# Fitting a minibinder to a PadR domain

How can a small protein grip a surface where aromatic rings lie among positive charges? Rings tend to favor cover, while charges need water or a partner. That was the problem posed by our target, a PadR transcription regulator N-terminal domain-containing protein from Bacteroidota.

The target: MKNKETIKPTLLDYAILGLIQDQPLSGYAIRKLFEETALGNYSSSPGAIYPALNRLQKFELVKKQVQGKNGKTCFEITTNGILILQKWFLKPVEKTEVVKKTDELLLRFGFMETLVDKKQRINFLTSFHNLLNIYTKELQAFYNKESNNMPLHGRLAFQYGIDSNKTTLKWCKKAISQLA

The starting 93-residue minibinder: MEFTKEQVEKAIELLKKRLSEIDEDKINIDNFEILLDFIADQFFEEFGDDFTKEDVLALMKKGLKEEGGDTFKYSDIALNVADEMLERFRKNS

Folding the sequences together gives this model.
Amino acid sequence: MKNKETIKPTLLDYAILGLIQDQPLSGYAIRKLFEETALGNYSSSPGAIYPALNRLQKFELVKKQVQGKNGKTCFEITTNGILILQKWFLKPVEKTEVVKKTDELLLRFGFMETLVDKKQRINFLTSFHNLLNIYTKELQAFYNKESNNMPLHGRLAFQYGIDSNKTTLKWCKKAISQLA
Amino acid sequence: MEFTKEQVEKAIELLKKRLSEIDEDKINIDNFEILLDFIADQFFEEFGDDFTKEDVLALMKKGLKEEGGDTFKYSDIALNVADEMLERFRKNS
Repeated sequence: MKNKETIKPTLLDYAILGLIQDQPLSGYAIRKLFEETALGNYSSSPGAIYPALNRLQKFELVKKQVQGKNGKTCFEITTNGILILQKWFLKPVEKTEVVKKTDELLLRFGFMETLVDKKQRINFLTSFHNLLNIYTKELQAFYNKESNNMPLHGRLAFQYGIDSNKTTLKWCKKAISQLA
Repeated sequence: MEFTKEQVEKAIELLKKRLSEIDEDKINIDNFEILLDFIADQFFEEFGDDFTKEDVLALMKKGLKEEGGDTFKYSDIALNVADEMLERFRKNS
């Protein structure tokens, strides 16, 4: 029986692959990008990147290369790594994602430009918009029914959620228009 | 190449800082190799590209030996990995 395990990538794994999809980066350069940007929100600790790179190398999604005369190393995405990344980009958008994981959807969108054609990128945004719009209408209807039974801070927190979703919906339409 | 005290101290500082960021159950030889690559890259940014990765490994080895083995919990792993990486460098040159 064949016992070769397949990787189930974590969000950190996908973020690393996304960072190096177009060019190799050294481990330190990858680390700096996580420290200097919002990508750090997707790492459980500053040191999680080291075992993640090792895991990606073991599963042949990245390969380590020597770059330059001084022995400096970089990590390059492999063909298998590209396929894994494309599979992640092309997953259908789910309602649970628009409810609880908007940041992850934005990360997917931010990385997908070069590996996903325009029609599929527009389909991603359209699905995101439509699912979030349905959910936001449900929230508005619930609020209209129940707000008189909420204390003030609860009402204000709920309104913040609805208003935040409406801002995201406006952004989706703007992004679709700019891609067209 | 002759190393300054500042260079040895920096190499050890970087090693200890980066190791403190790894969960203890994730410390193994393979993760140390990647960690040492990170440290070398950072060292090059501070002290220039005239140094090689082999130089940085030698600096770390020198500093760990000068501190004594028991003052740093992962000293033995770091020394072993540095020796393996230096041996690979000699075979590839």

Every structure and outcome here came from a computed assessment of the interface, not from measurement. Each round made swaps in the template, the best binder so far.

## Around the target's R31 and Y50

Round one made the swap F38D in binder helix 2, where the ring had touched target G27, Y28, R31, I49, Y50 and L53. Computed binding went up sharply, and this became the template. The aspartate formed a salt bridge with R31 and a hydrogen bond to Y50, suggesting that these polar groups preferred a partner to a nonpolar cover.

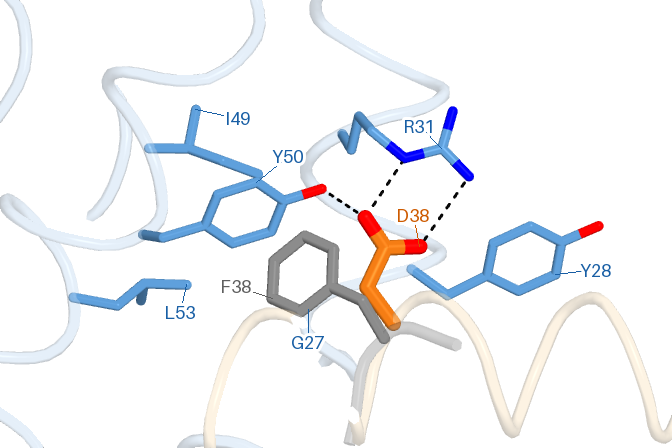
F38D, with the old side chain gray, the new one orange, and target residues including Y28, R31 and Y50 blue. Only one of the repeated predictions is pictured each time, with dashes for its possible hydrogen bonds; some don't hold up in repeat predictions, and the text doesn't count them.

Round two paired R18K in helix 1 with the loop swap I22T. The arginine had touched target R31 and bridged to E35; the isoleucine had rested on Y50. The variant was predicted to bind far worse and was dropped. It could not be placed reliably, so no contacts explained the loss.

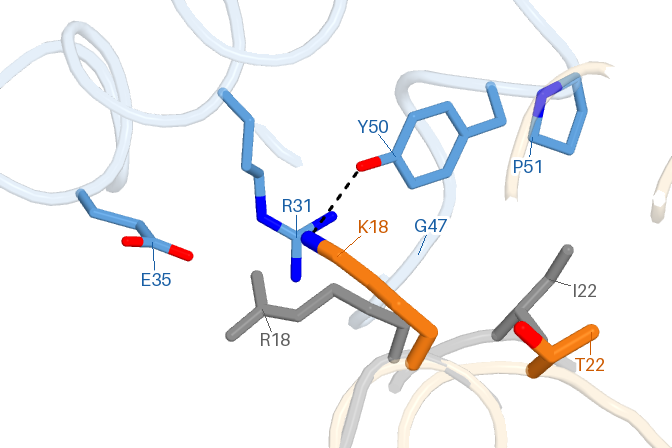
R18K and I22T near target R31, E35 and Y50.

Round three brought N31T and F44W to helix 2. The asparagine had touched target P51 and hydrogen-bonded to N54, while the phenylalanine lay against N70 and K72. The pair was expected to enhance affinity, and both were kept. Each retained its neighbors, though threonine lacked the hydrogen bond. Better packing may have helped, at either position.

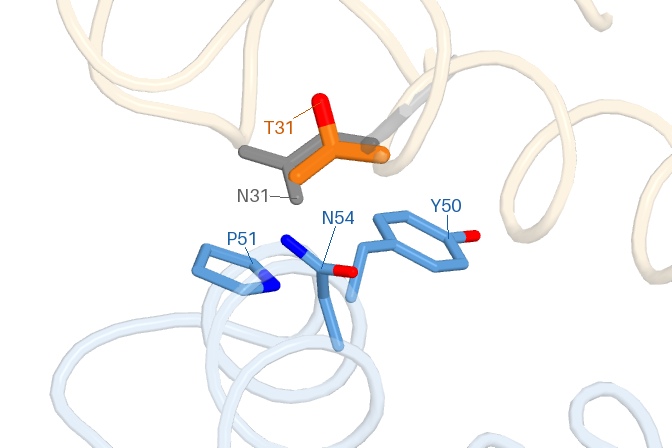
N31T beside target Y50, P51 and N54.

Round four tried D38N, on the aspartate paired with target R31 and Y50. Computed binding fell steeply, so aspartate stayed. Asparagine still touched target Y28 and Y50 but lost the salt bridge and hydrogen bond. Since the two side chains are similar in size, the carboxylate itself probably mattered.

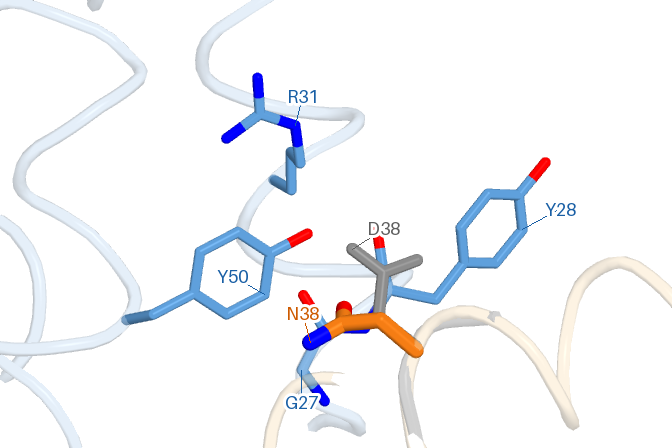
D38N among target Y28, R31 and Y50.

## Along helix 2 and its neighbors

Round five combined K26L, in a loop touching target P51, with D37E, where aspartate had bridged to target K64 and hydrogen-bonded to T73. Predicted binding was essentially unchanged, and neither swap was kept. Leucine still met P51 and glutamate still paired with K64, apparently doing much the same jobs.

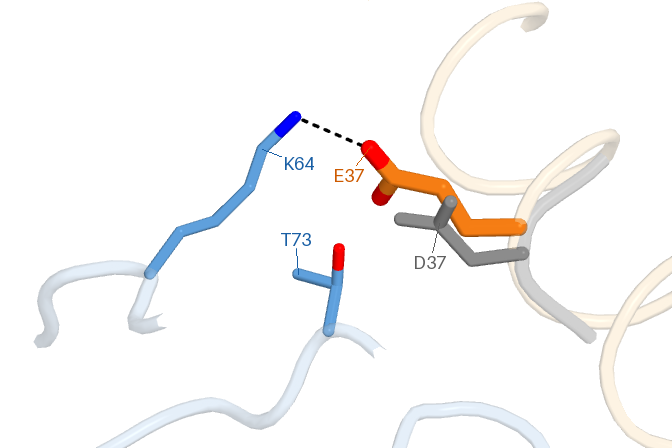
D37E beside target K64 and T73.

Round six made I34M and D38L. The isoleucine had nestled among target Y50, L53, N54 and F75, and the aspartate among Y28, R31 and Y50. These swaps were predicted to impair binding severely and were discarded. No dependable bound arrangement emerged. Losing the carboxylate was a plausible cause, though this round could not separate the two.

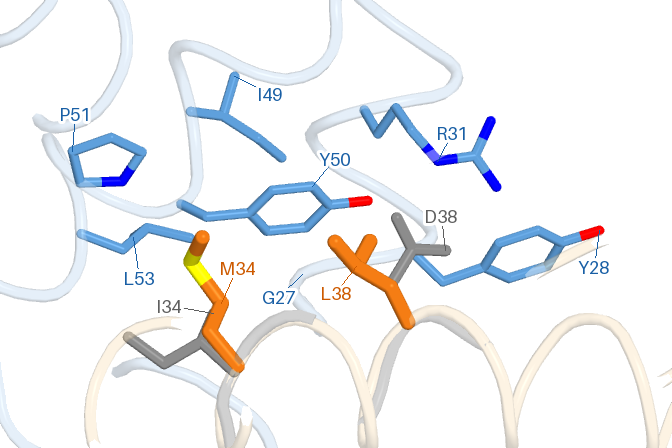
I34M and D38L, overlaid on the template's pose, near target R31, Y50 and L53.

Round seven introduced L35V and D41E, at residues touching target Y50 and Y28, respectively. The design was predicted to bind more tightly and became the template. Valine stayed on Y50, while glutamate added a hydrogen bond to target S26 and a salt bridge to K72. Its longer reach may have helped, although valine's share was unknown. Binder D38 meanwhile lost its bridge to target R31, which now paired with binder E21.

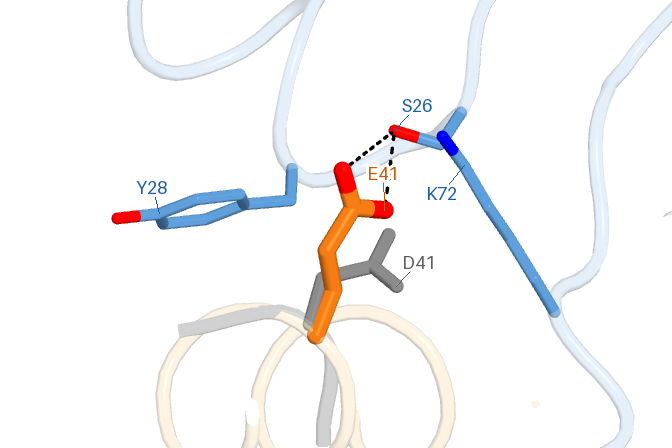
D41E with target S26, Y28 and K72.

Round eight tested E21Q and E41L. In helix 1, E21 had contacted target R31, S45, P46 and G47; E41 had engaged S26, Y28 and K72. A large drop in computed binding followed, and both glutamates stayed. The variant's placement was uncertain, but removing two acids facing basic residues may have cost attraction.

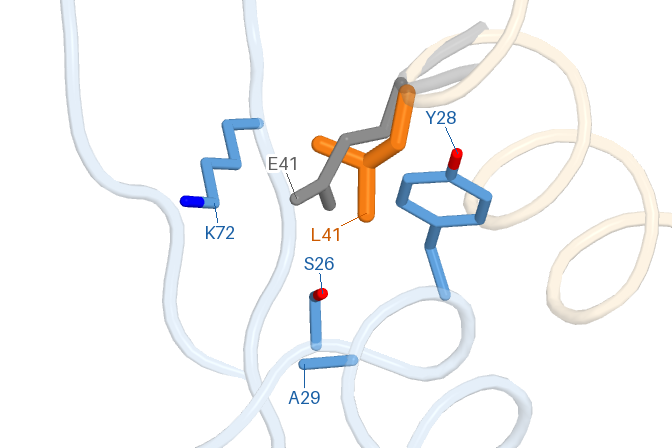
E41L, overlaid on the template's pose, near target S26, Y28 and K72.

## The target's N70 loop and P51 helix

Round nine made D49F, at a binder loop residue joined to target N70 by a backbone hydrogen bond. It was expected to reduce affinity greatly and was rejected. Phenylalanine found no lasting partner, and binder W44 and E45 lost contacts with target K72 and K32, respectively. Perhaps the swap disturbed the nearby end of helix 2.

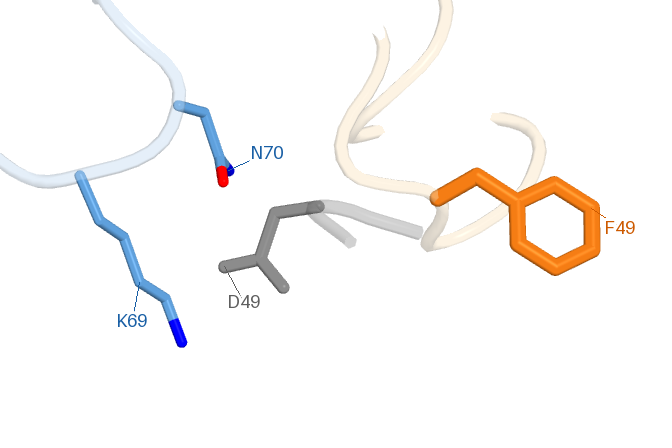
D49F near target K69 and N70.

Round ten tried T31R, where threonine had sat against target Y50 and P51. The variant was predicted to bind much more weakly, so threonine remained. Arginine kept only P51, and binder R18 also lost its hold on Y50. A long, charged side chain probably fitted this spot poorly.

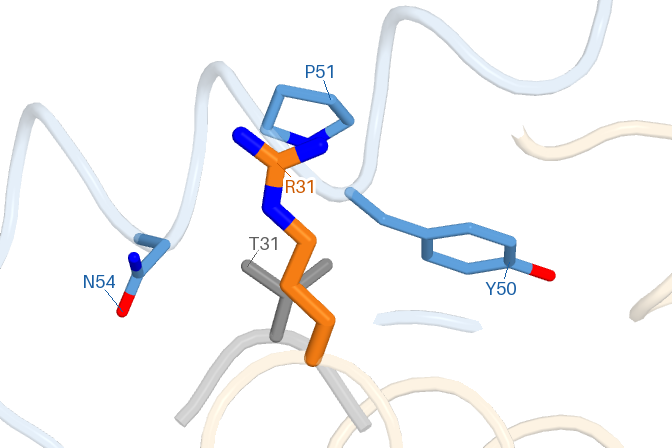
T31R beside target Y50, P51 and N54.

Round eleven joined I34M, facing target Y50, L53, N54 and F75, with F51M, at a loop residue that grazed target N70. Computed binding held about level, and the template stood. Binder M51 made no consistent contact, while M34 kept all of isoleucine's neighbors. That apparent tolerance pointed to D38L as the likelier trouble in round six.

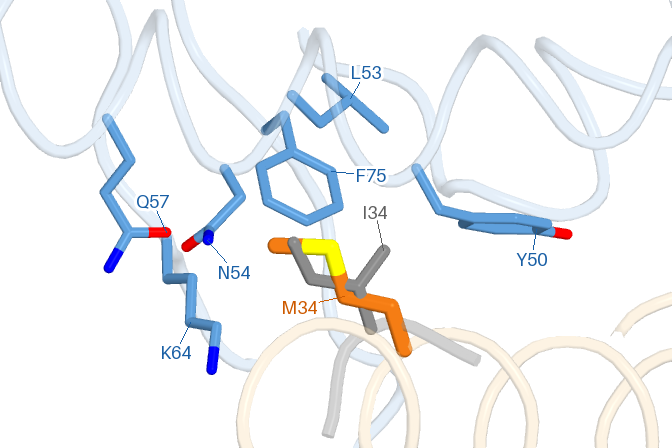
I34M among target Y50, L53, N54 and F75.

## The target's strands and flanking loops

Round twelve coupled K26D with D37E, whose old side chains touched target P51 and T73, respectively. Together they were predicted to improve binding and were carried forward. D26 stayed on P51, E37 bridged to target K64, and binder D38 regained its bridge to R31. D37E had brought no gain alongside K26L, so added negative charge at 26 may have suited this basic surface, though the template had also changed since then.

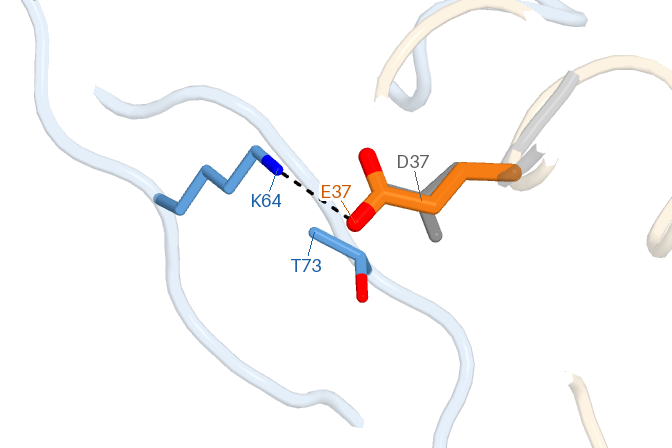
D37E next to target K64 and T73.

Round thirteen made E21F and K53L. The glutamate had contacted target S45, P46 and G47; the lysine, in helix 3, had no regular partner. Expected affinity barely moved, and neither was adopted. Phenylalanine kept only P46, while leucine touched target G71 and made a backbone hydrogen bond with N70. Gains and losses may have cancelled.

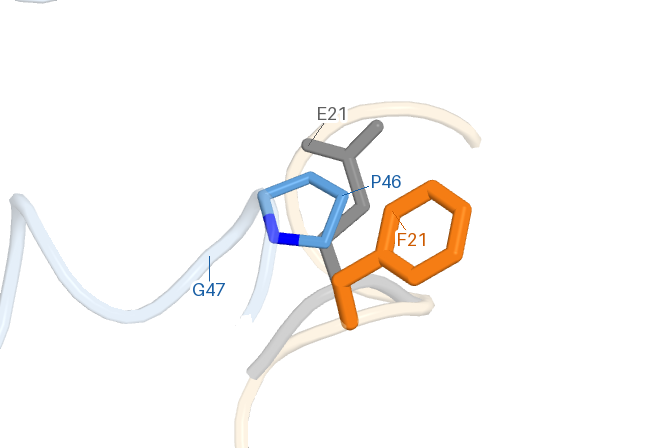
E21F beside target P46 and G47.

Round fourteen tested Q42I and W44T. The glutamine had touched target Y28 and hydrogen-bonded to R31, and the tryptophan had leaned on K72. Computed binding went down, leaving the template in place. Isoleucine retained Y28 without the hydrogen bond, and threonine seemed too short to reach the target. Either loss could have been responsible.

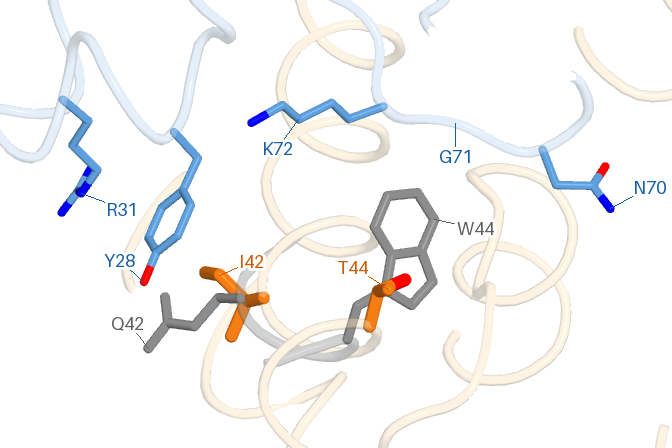
Q42I and W44T near target Y28, R31 and K72.

Round fifteen made V35F and E37Y, where valine had touched target Y50 and glutamate had engaged K64 and T73. The pair was predicted to bind far worse and was set aside. The new rings met Y50 and T73, but the K64 salt bridge vanished, as did binder R18's packing against Y50. Lost charge, crowding or both were plausible causes.

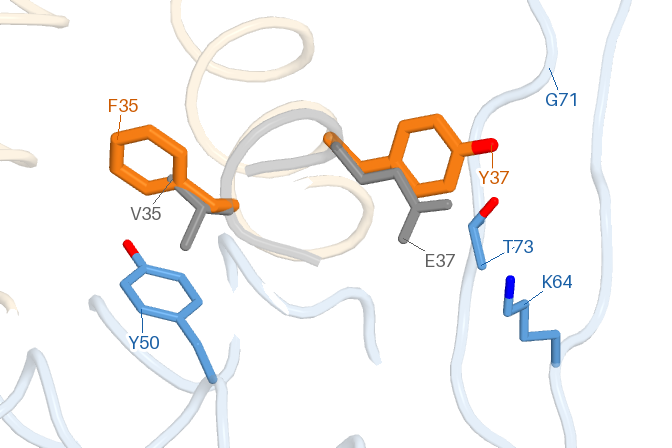
V35F and E37Y near target Y50, K64 and T73.

## The whole interface

The best design came from round twelve and was predicted to bind far better than the start, with a confidently modelled interface. It carried K26D, N31T, L35V, D37E, F38D, D41E and F44W.

Its sequence: MEFTKEQVEKAIELLKKRLSEIDEDDINIDTFEIVLEDIAEQFWEEFGDDFTKEDVLALMKKGLKEEGGDTFKYSDIALNVADEMLERFRKNS

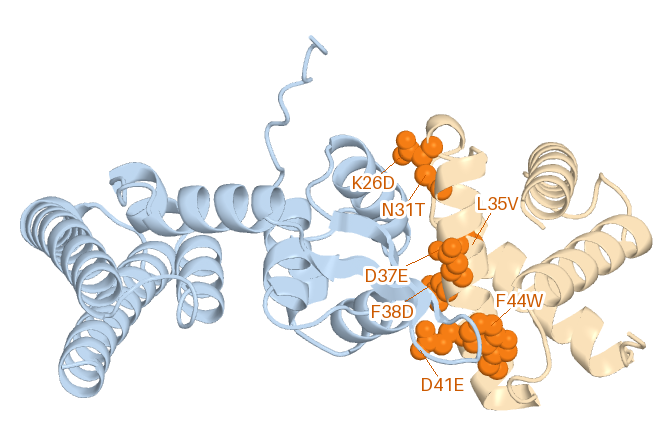
The final complex, with the target pale blue, the binder pale orange, and side chains that differ from the start as orange spheres.

What did this target want? The predictions favored a helix that placed acids against its basic residues. The clearest case was aspartate at binder position 38, beside target R31 and Y50. Glutamates at 37 and 41, reaching target K64 and K72, and aspartate at 26 had support only from paired swaps.

Around those charges, the favored binder had compact side chains at 31 and 35, a nonpolar one at 34, a hydrogen-bonding one at 42 and a large ring at 44. The predictions argued against neutralizing D38, or placing arginine at 31 or phenylalanine at 49. Less directly, they discouraged trading E37 or E41 for uncharged bulk, or replacing R18 and I22 together.